The starting design is a 123-residue nanobody that sits against the strands and an adjoining loop of a DUF1659 domain-containing protein from Bacillus.

Target sequence: MAQTILVKSTLSLVFDHGFNRDGKPLYKTKTFTNVDEKATADELETAGAAIAALTDTPLVTIARNDYFEIY

Starting nanobody: QVQLVESGGGLVQAGGSLRLSCTASGRTYSIVDMAWFRQAPGKERDRVSAIRMYSGSTWYHDSVKGRFTISRDNAKNTVYLQMNSLKPEDTAVYYCAAETLIDVPGLEFKEYWGQGTQVTVSS

The predicted pose of the binder on its target:
């Protein structure tokens, strides 16, 4: 019987970097590793917003990524 | 897992106006930008206008600047393209497109497309 185990969590912040001359949208992503698996959505949103406030670039989204192994 | 439905196309005389609508359904919270493209017979599909869904920033192709306006209604998950001072060369199938972030951690975007709406501008 296969099982899943959470092996890491990351936090990704995606920033709006405008358009190129052909109108293609540009993005910049910052990813933080070693996110506590018990961190709440509220805690992650607060941390992401604090980081975003250090830049002039608009924050588009905050995503938590969980990686599981199947064995 | 996003569906896009365009409406508002039709036949109009040169100098006239049309307003296109594109309504998104499904996992709409993941949409980060939307755009209008058009494709005339025998030509490549070209980007006409785009909007960033969170900031509202817009982009226009030079051929439509001053005549077309893209806007959004986030409550309705809808973007609009107001097309004024229409010319016969604006004749095309107009497509709505959306870009989402959900399928990978910050590295890959997935595009979704509508089926298109015909705009015909007669002289």
């Amino acid at each position: 019987m296969a099982q899943t185990i959470l092996v890491k969590s990351t936090l990704s912040l995606v920033f709006d970097h405008g358009f190129n001359r052909d109108g293609k949208p540009l993005y910049k992503t910052k990813t933080f590793t070693n996110v506590d698996e018990k961190a709440t959505a509220d805690e992650l949103e607060t941390a992401g917003a604090a980081i975003a406030a250090l830049t002039d670039t608009p924050l588009v989204t905050i995503a938590r990524n969980d990686y599981f192994e199947i064995y | 897992q996003v569906q896009l439905v365009e409406s508002g196309g039709g036949l109009v005389q040169a100098g006239g106006s049309l307003r296109l609508s594109c309504t998104a359904s499904g996992r709409t919270y993941s949409i980060v930008d939307m755009a209008w493209f058009r494709q005339a017979p025998g030509k490549e599909r070209d980007r006409v206008s785009a909007i960033r869904m969170y900031s509202g920033s817009t982009w226009y192709h030079d051929s439509v600047k001053g005549r077309f306006t893209i806007s959004r209604d986030n409550a309705k998950n809808t973007v609009y393209l107001q097309m004024n001072s229409l010319k016969p060369e604006d004749t095309a199938v107009y497509y709505c497109a959306a870009e989402t972030l959900i399928d990978v951690p910050g590295l890959e975007f997935k595009e979704y497309w509508g089926q298109g709406t015909q705009v015909t501008v007669s002289s």

All structures and outcomes are computed rather than measured, reflecting how a structure prediction model rates each variant's interface. Numbering runs sequentially along each chain, without an antibody scheme.

The nanobody's CDR2 gathers Ala50, Arg52 and Trp59 around target Phe19, with Arg52 also forming a salt bridge to target Asp16. Framework Arg47 meets target Gly23 and Lys24. CDR1 residues Val32 and Asp33 engage target Tyr27, as does Phe109 of CDR3, a loop that also reaches target Val14, Thr61 and Asn65. Each candidate is built on the current lead, initially this design.

W59F, in CDR2, is predicted to impair binding. The tryptophan lies against target Phe19, Asp22 and Gly23, and with phenylalanine the nanobody cannot be placed reliably. The smaller ring may cover too little of this loop.

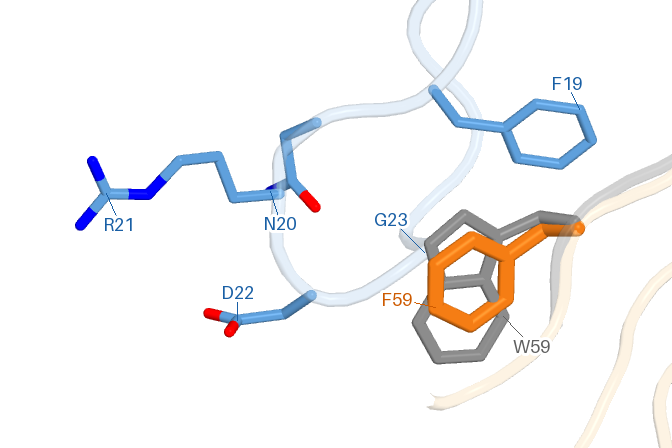
W59F beside target Phe19 through Gly23, with the old side chain gray, the new one orange and target residues blue. These views use one predicted model apiece and draw its polar contacts as dashes; some don't hold up in repeat predictions, and the text doesn't count them.

With D33L/A50F/W59S/F109M, the modelled interface deteriorates. These substitutions remove the side chain that hydrogen-bonds to target Tyr27, take away two contacting aromatics and add bulk beside target Phe19. The pose is uncertain, and no single cause can be identified.

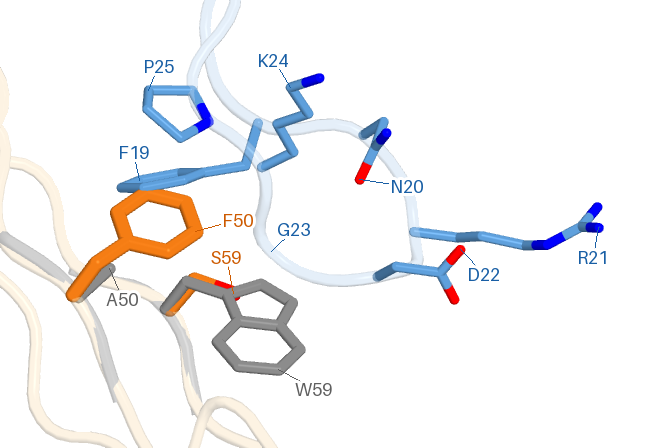
W59S and A50F, laid onto the earlier design's pose, beside target Phe19 through Pro25.

I51V/S57F/L101F/G106R leaves predicted binding about the same. Binder Phe57 reaches target Gly18, and Phe101 adds target Tyr27 to the leucine's contacts, while positions 51 and 106 contribute little either way. Extra contacts need not mean a better interface, and the starting design remains the current lead.

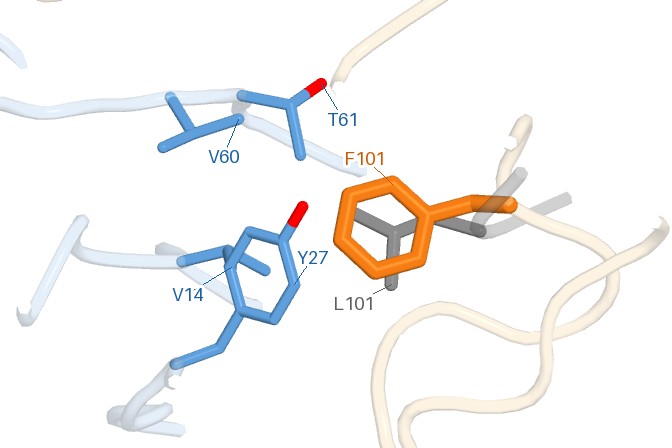
L101F with target Val14, Tyr27, Val60 and Thr61.

The candidate W59Y is predicted to impair binding. Tyrosine offers a ring and a hydrogen-bond donor, yet yields no dependable pose. Since phenylalanine fares similarly, the target loop after Phe19 probably suits the size and shape of the indole.

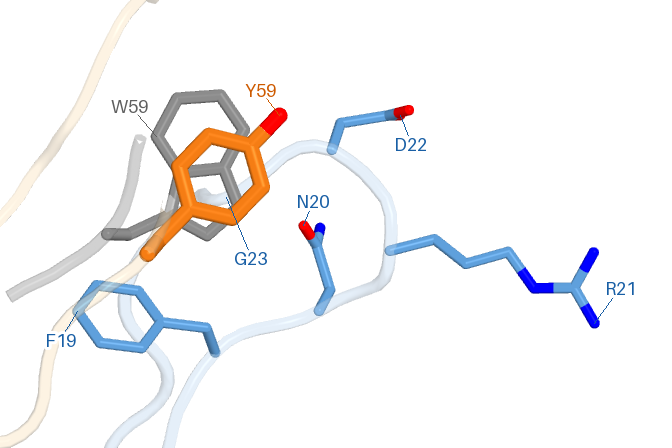
W59Y beside target Phe19 through Gly23.

Under A50R/I51E/Y54D/S55I, the modelled interface deteriorates. Charges replace the side chains resting on target Phe19 and Val60, plausibly a poor match for those nonpolar surfaces. The new pose is too uncertain to confirm this.

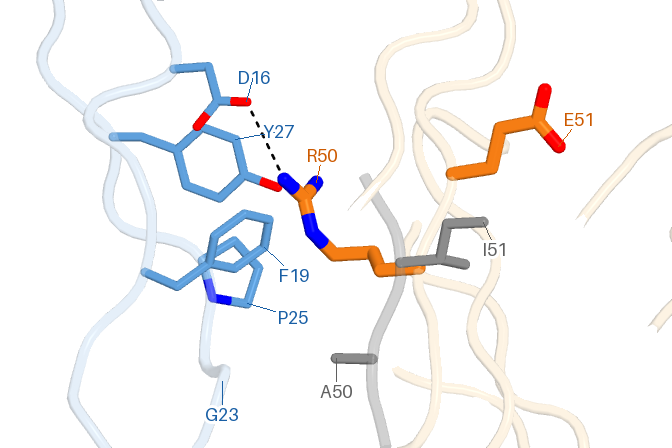
A50R and I51E with target Asp16, Phe19, Gly23, Pro25 and Tyr27.

R52G is predicted to improve binding greatly. The CDR2 arginine has a salt bridge to target Asp16 and hydrogen bonds to the backbone of target Gly18 and Leu26, whereas glycine only grazes the surface. In exchange, binder Ser55 settles against target Asp16 and Pro58, and binder Ser57 against target Phe19. Despite its attractive chemistry, the long arginine probably holds its neighbours away from the target. This candidate becomes the current lead.

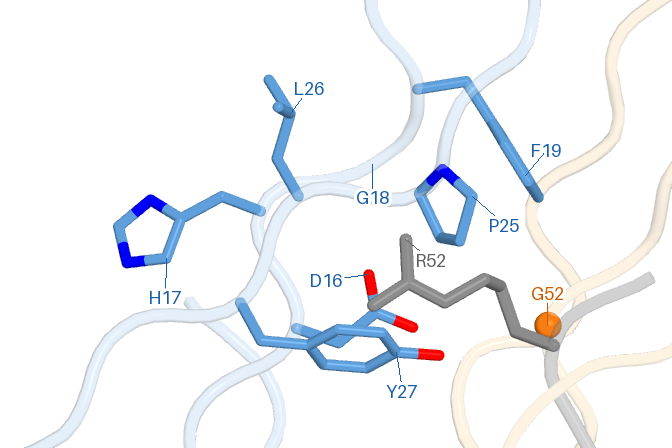
R52G with target Asp16 through Phe19 and Pro25 through Tyr27.

With S55T/W59Y/L101Y/P105I, the modelled interface deteriorates sharply, and no reliable pose emerges. All four original residues touch the target, with Trp59 now also hydrogen-bonding to the backbone of target Arg21. W59Y is a suspect, being unfavourable alone earlier, but the others may contribute.

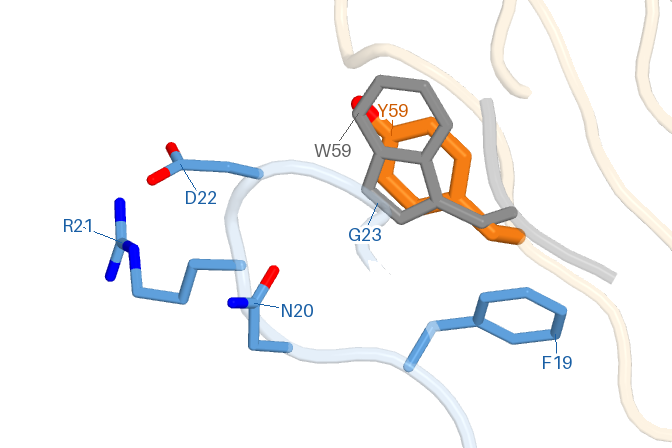
W59Y and target Phe19, Asn20, Arg21, Asp22 and Gly23.

V32I/G52E/S57W/L107F is predicted to impair binding. Binder Glu52 refills the vacated space and puts a negative charge near target Asp16, where repulsion is likely. In CDR3, Phe107 trades the leucine's contacts with target Tyr27 and Lys28 for Ser12 and Ala63. Binder Ile32 and Trp57 gain contacts, but the individual effects cannot be separated.

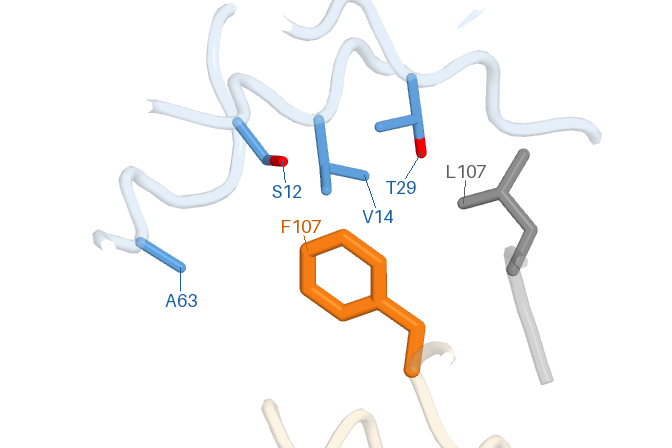
L107F, with the old binder laid onto the new pose, beside target Ser12, Val14, Thr29 and Ala63.

F109M makes the modelled interface deteriorate. Methionine still touches target Tyr27, but binder Val32 loses target Val60 and binder Leu107 loses target Val14. The rigid phenyl ring may brace the surrounding loops better than a flexible chain does.

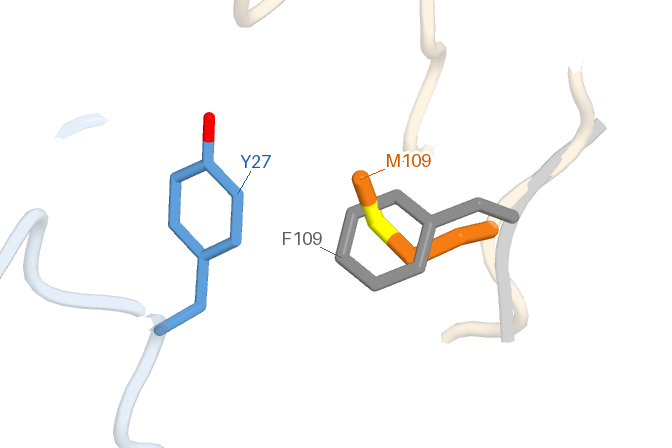
F109M next to target Tyr27.

Back in CDR2, S55R is predicted to impair binding. Serine hydrogen-bonds to target Asp16 and fits closely against it. Arginine keeps contact with target Pro58 but bonds to the aspartate's backbone, forming no salt bridge. A short polar group seems to fit here better than a long one of complementary charge.

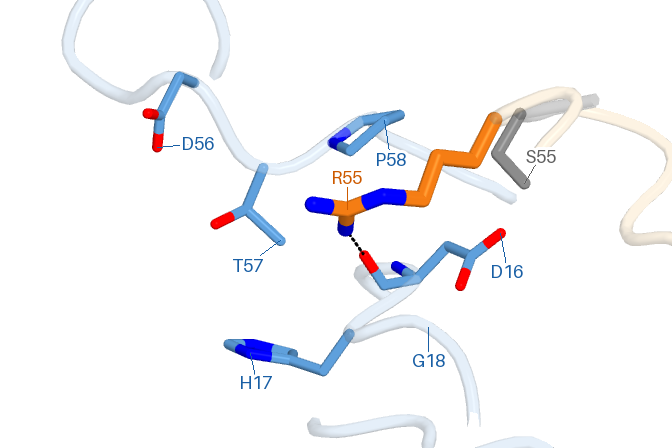
S55R with target Asp16 through Gly18 and Asp56 through Pro58.

D33L/S55V/V104I/P105A brings a large deterioration in the modelled interface. Binder Leu33 and Val55 cannot make their predecessors' side-chain hydrogen bonds to target Tyr27 and Asp16. In CDR3, Ile104 keeps the same partners, while Ala105 hardly reaches target Asn65. The lost hydrogen bonds are a plausible cause, though neither is isolated.

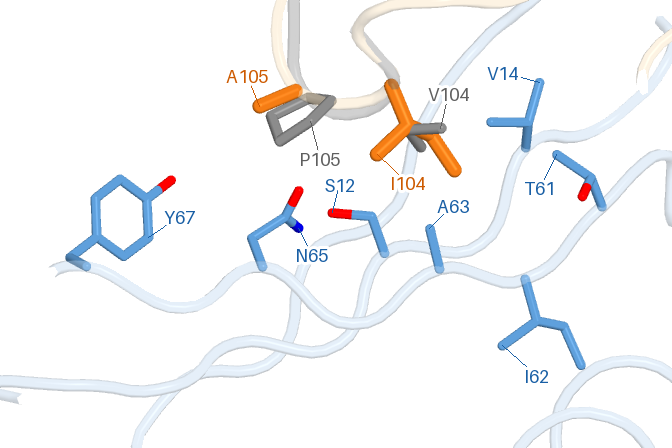
V104I and P105A near target Val14, Thr61, Ala63 and Asn65.

With S57L, the modelled interface improves. Serine rests on target Phe19, whereas leucine only brushes target Asp16, Gly18, Phe19 and Pro58, and binder Leu101 loses target Thr61. These contacts do not explain the gain. Leu57 joins Gly52 in the current lead.

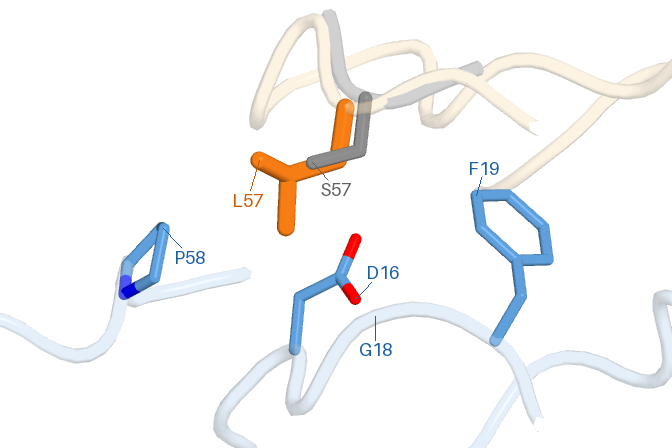
S57L with target Asp16, Gly18, Phe19 and Pro58.

In CDR1, V32Y is predicted to impair binding severely. Tyrosine gains a hydrogen bond to target Thr61 but gives up the valine's packing against target Tyr27 and Val60. Binder Val104 and Leu107 also lose contacts, suggesting that the large ring displaces CDR3.

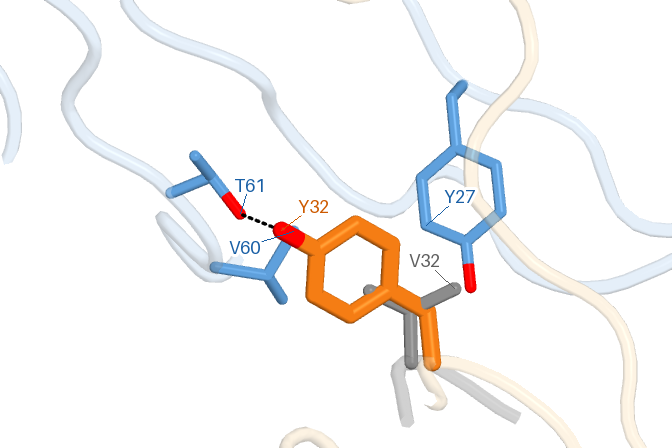
V32Y with target Tyr27, Val60 and Thr61.

The candidate Y54I leaves the modelled interface essentially unchanged and is not kept. Isoleucine lies against target Val60 as tyrosine does, so this contact apparently needs no aromatic ring.

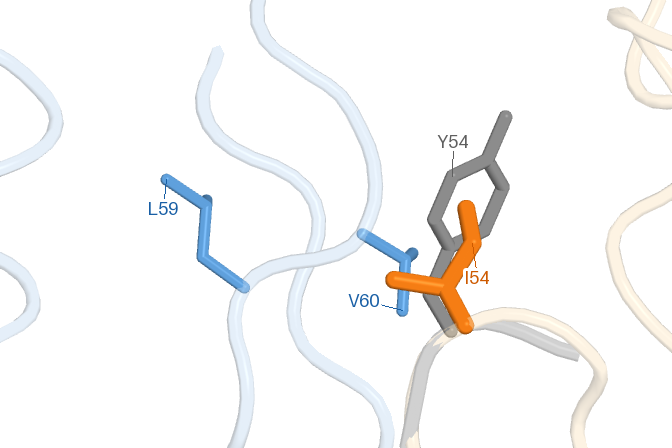
Y54I beside target Leu59 and Val60.

L57Y/V104A/P105E/G106T is predicted to improve binding. Binder Tyr57 packs against target Asp16, Gly18, Phe19 and Pro58, the patch that leucine only skims. In CDR3, Ala104 exchanges packing on target Ala63 for a backbone hydrogen bond to target Thr29. Binder Glu105, replacing a proline that rests on target Asn65, hydrogen-bonds to that residue and target Thr10 and touches target Thr31. Binder Thr106 makes no consistent contact. Fuller packing and better polar pairing may both help, and all four substitutions enter the current lead.

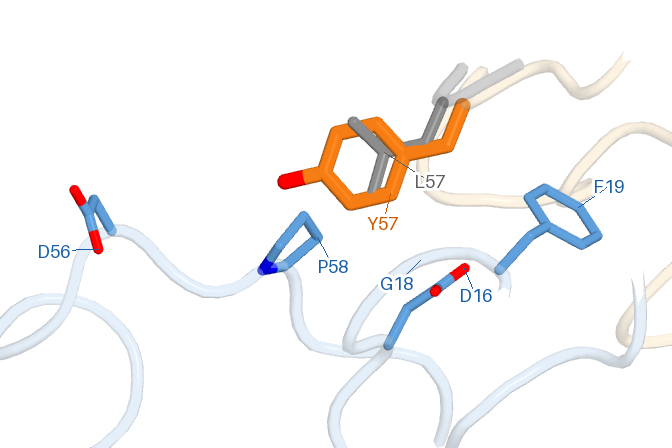
L57Y with target Asp16, Gly18, Phe19, Asp56 and Pro58.

After V32A, predicted binding holds steady. Alanine still touches target Tyr27, though the backbone hydrogen bond to it and the contact with target Val60 disappear. This position seems to tolerate shrinking much better than growing to tyrosine. Valine is retained.

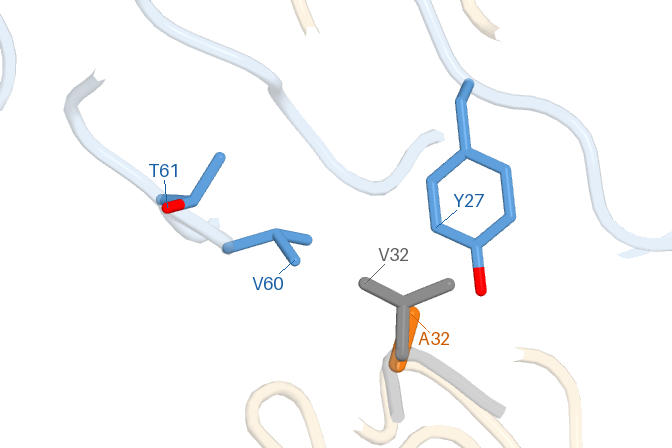
V32A with target Tyr27, Val60 and Thr61.

D103N makes no appreciable difference to the modelled interface and is not carried forward. Either side chain only grazes target Asn65, so the charge appears unimportant. Binder Glu105 loses its hydrogen bond to that residue, as it does with V32A, suggesting that the bond is dispensable.

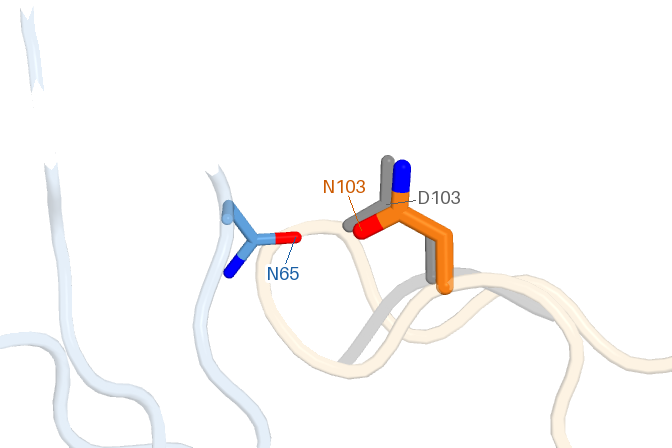
D103N next to target Asn65.

The best design overall carries R52G/S57Y/V104A/P105E/G106T. Its interface is modelled with confidence, and its predicted binding is far better than that of the starting design.

Final nanobody: QVQLVESGGGLVQAGGSLRLSCTASGRTYSIVDMAWFRQAPGKERDRVSAIGMYSGYTWYHDSVKGRFTISRDNAKNTVYLQMNSLKPEDTAVYYCAAETLIDAETLEFKEYWGQGTQVTVSS

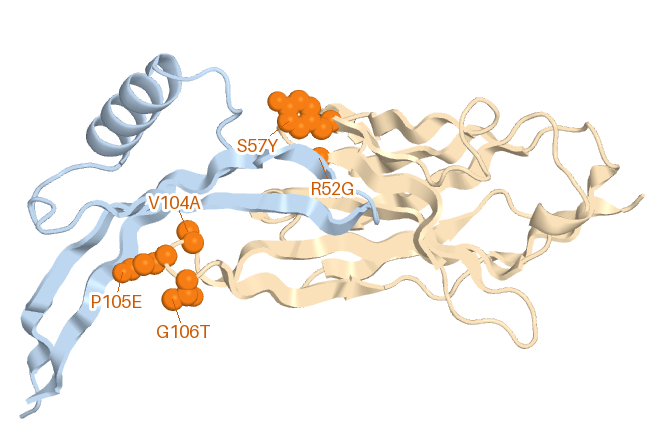
The whole final complex, with the target pale blue, the binder pale orange and side chains that differ from the start as orange spheres.

Against this target, the predictions favor a CDR2 that lies close around target Asp16, Phe19 and Pro58. On the binder, that means glycine at 52, a small hydrogen-bonding serine at 55, leucine or tyrosine at 57 and tryptophan at 59, while either tyrosine or isoleucine serves at 54. Around target Tyr27 and Val14, they favor a small nonpolar binder residue at 32 and phenylalanine at 109, supported by Asp33, Leu101 and Leu107. Polar contacts from binder positions 104 and 105 appear to suit target Thr29 and Thr10, although these positions and the three supporting residues are varied only in combinations.

The binder substitutions to avoid are those that replace Trp59 with a smaller ring, remove the ring at 109, or put arginine at 52 or 55 or tyrosine at 32. An acid beside target Asp16 is probably unfavourable too. Room for the loops to settle appears to matter more here than the contacts of one long side chain.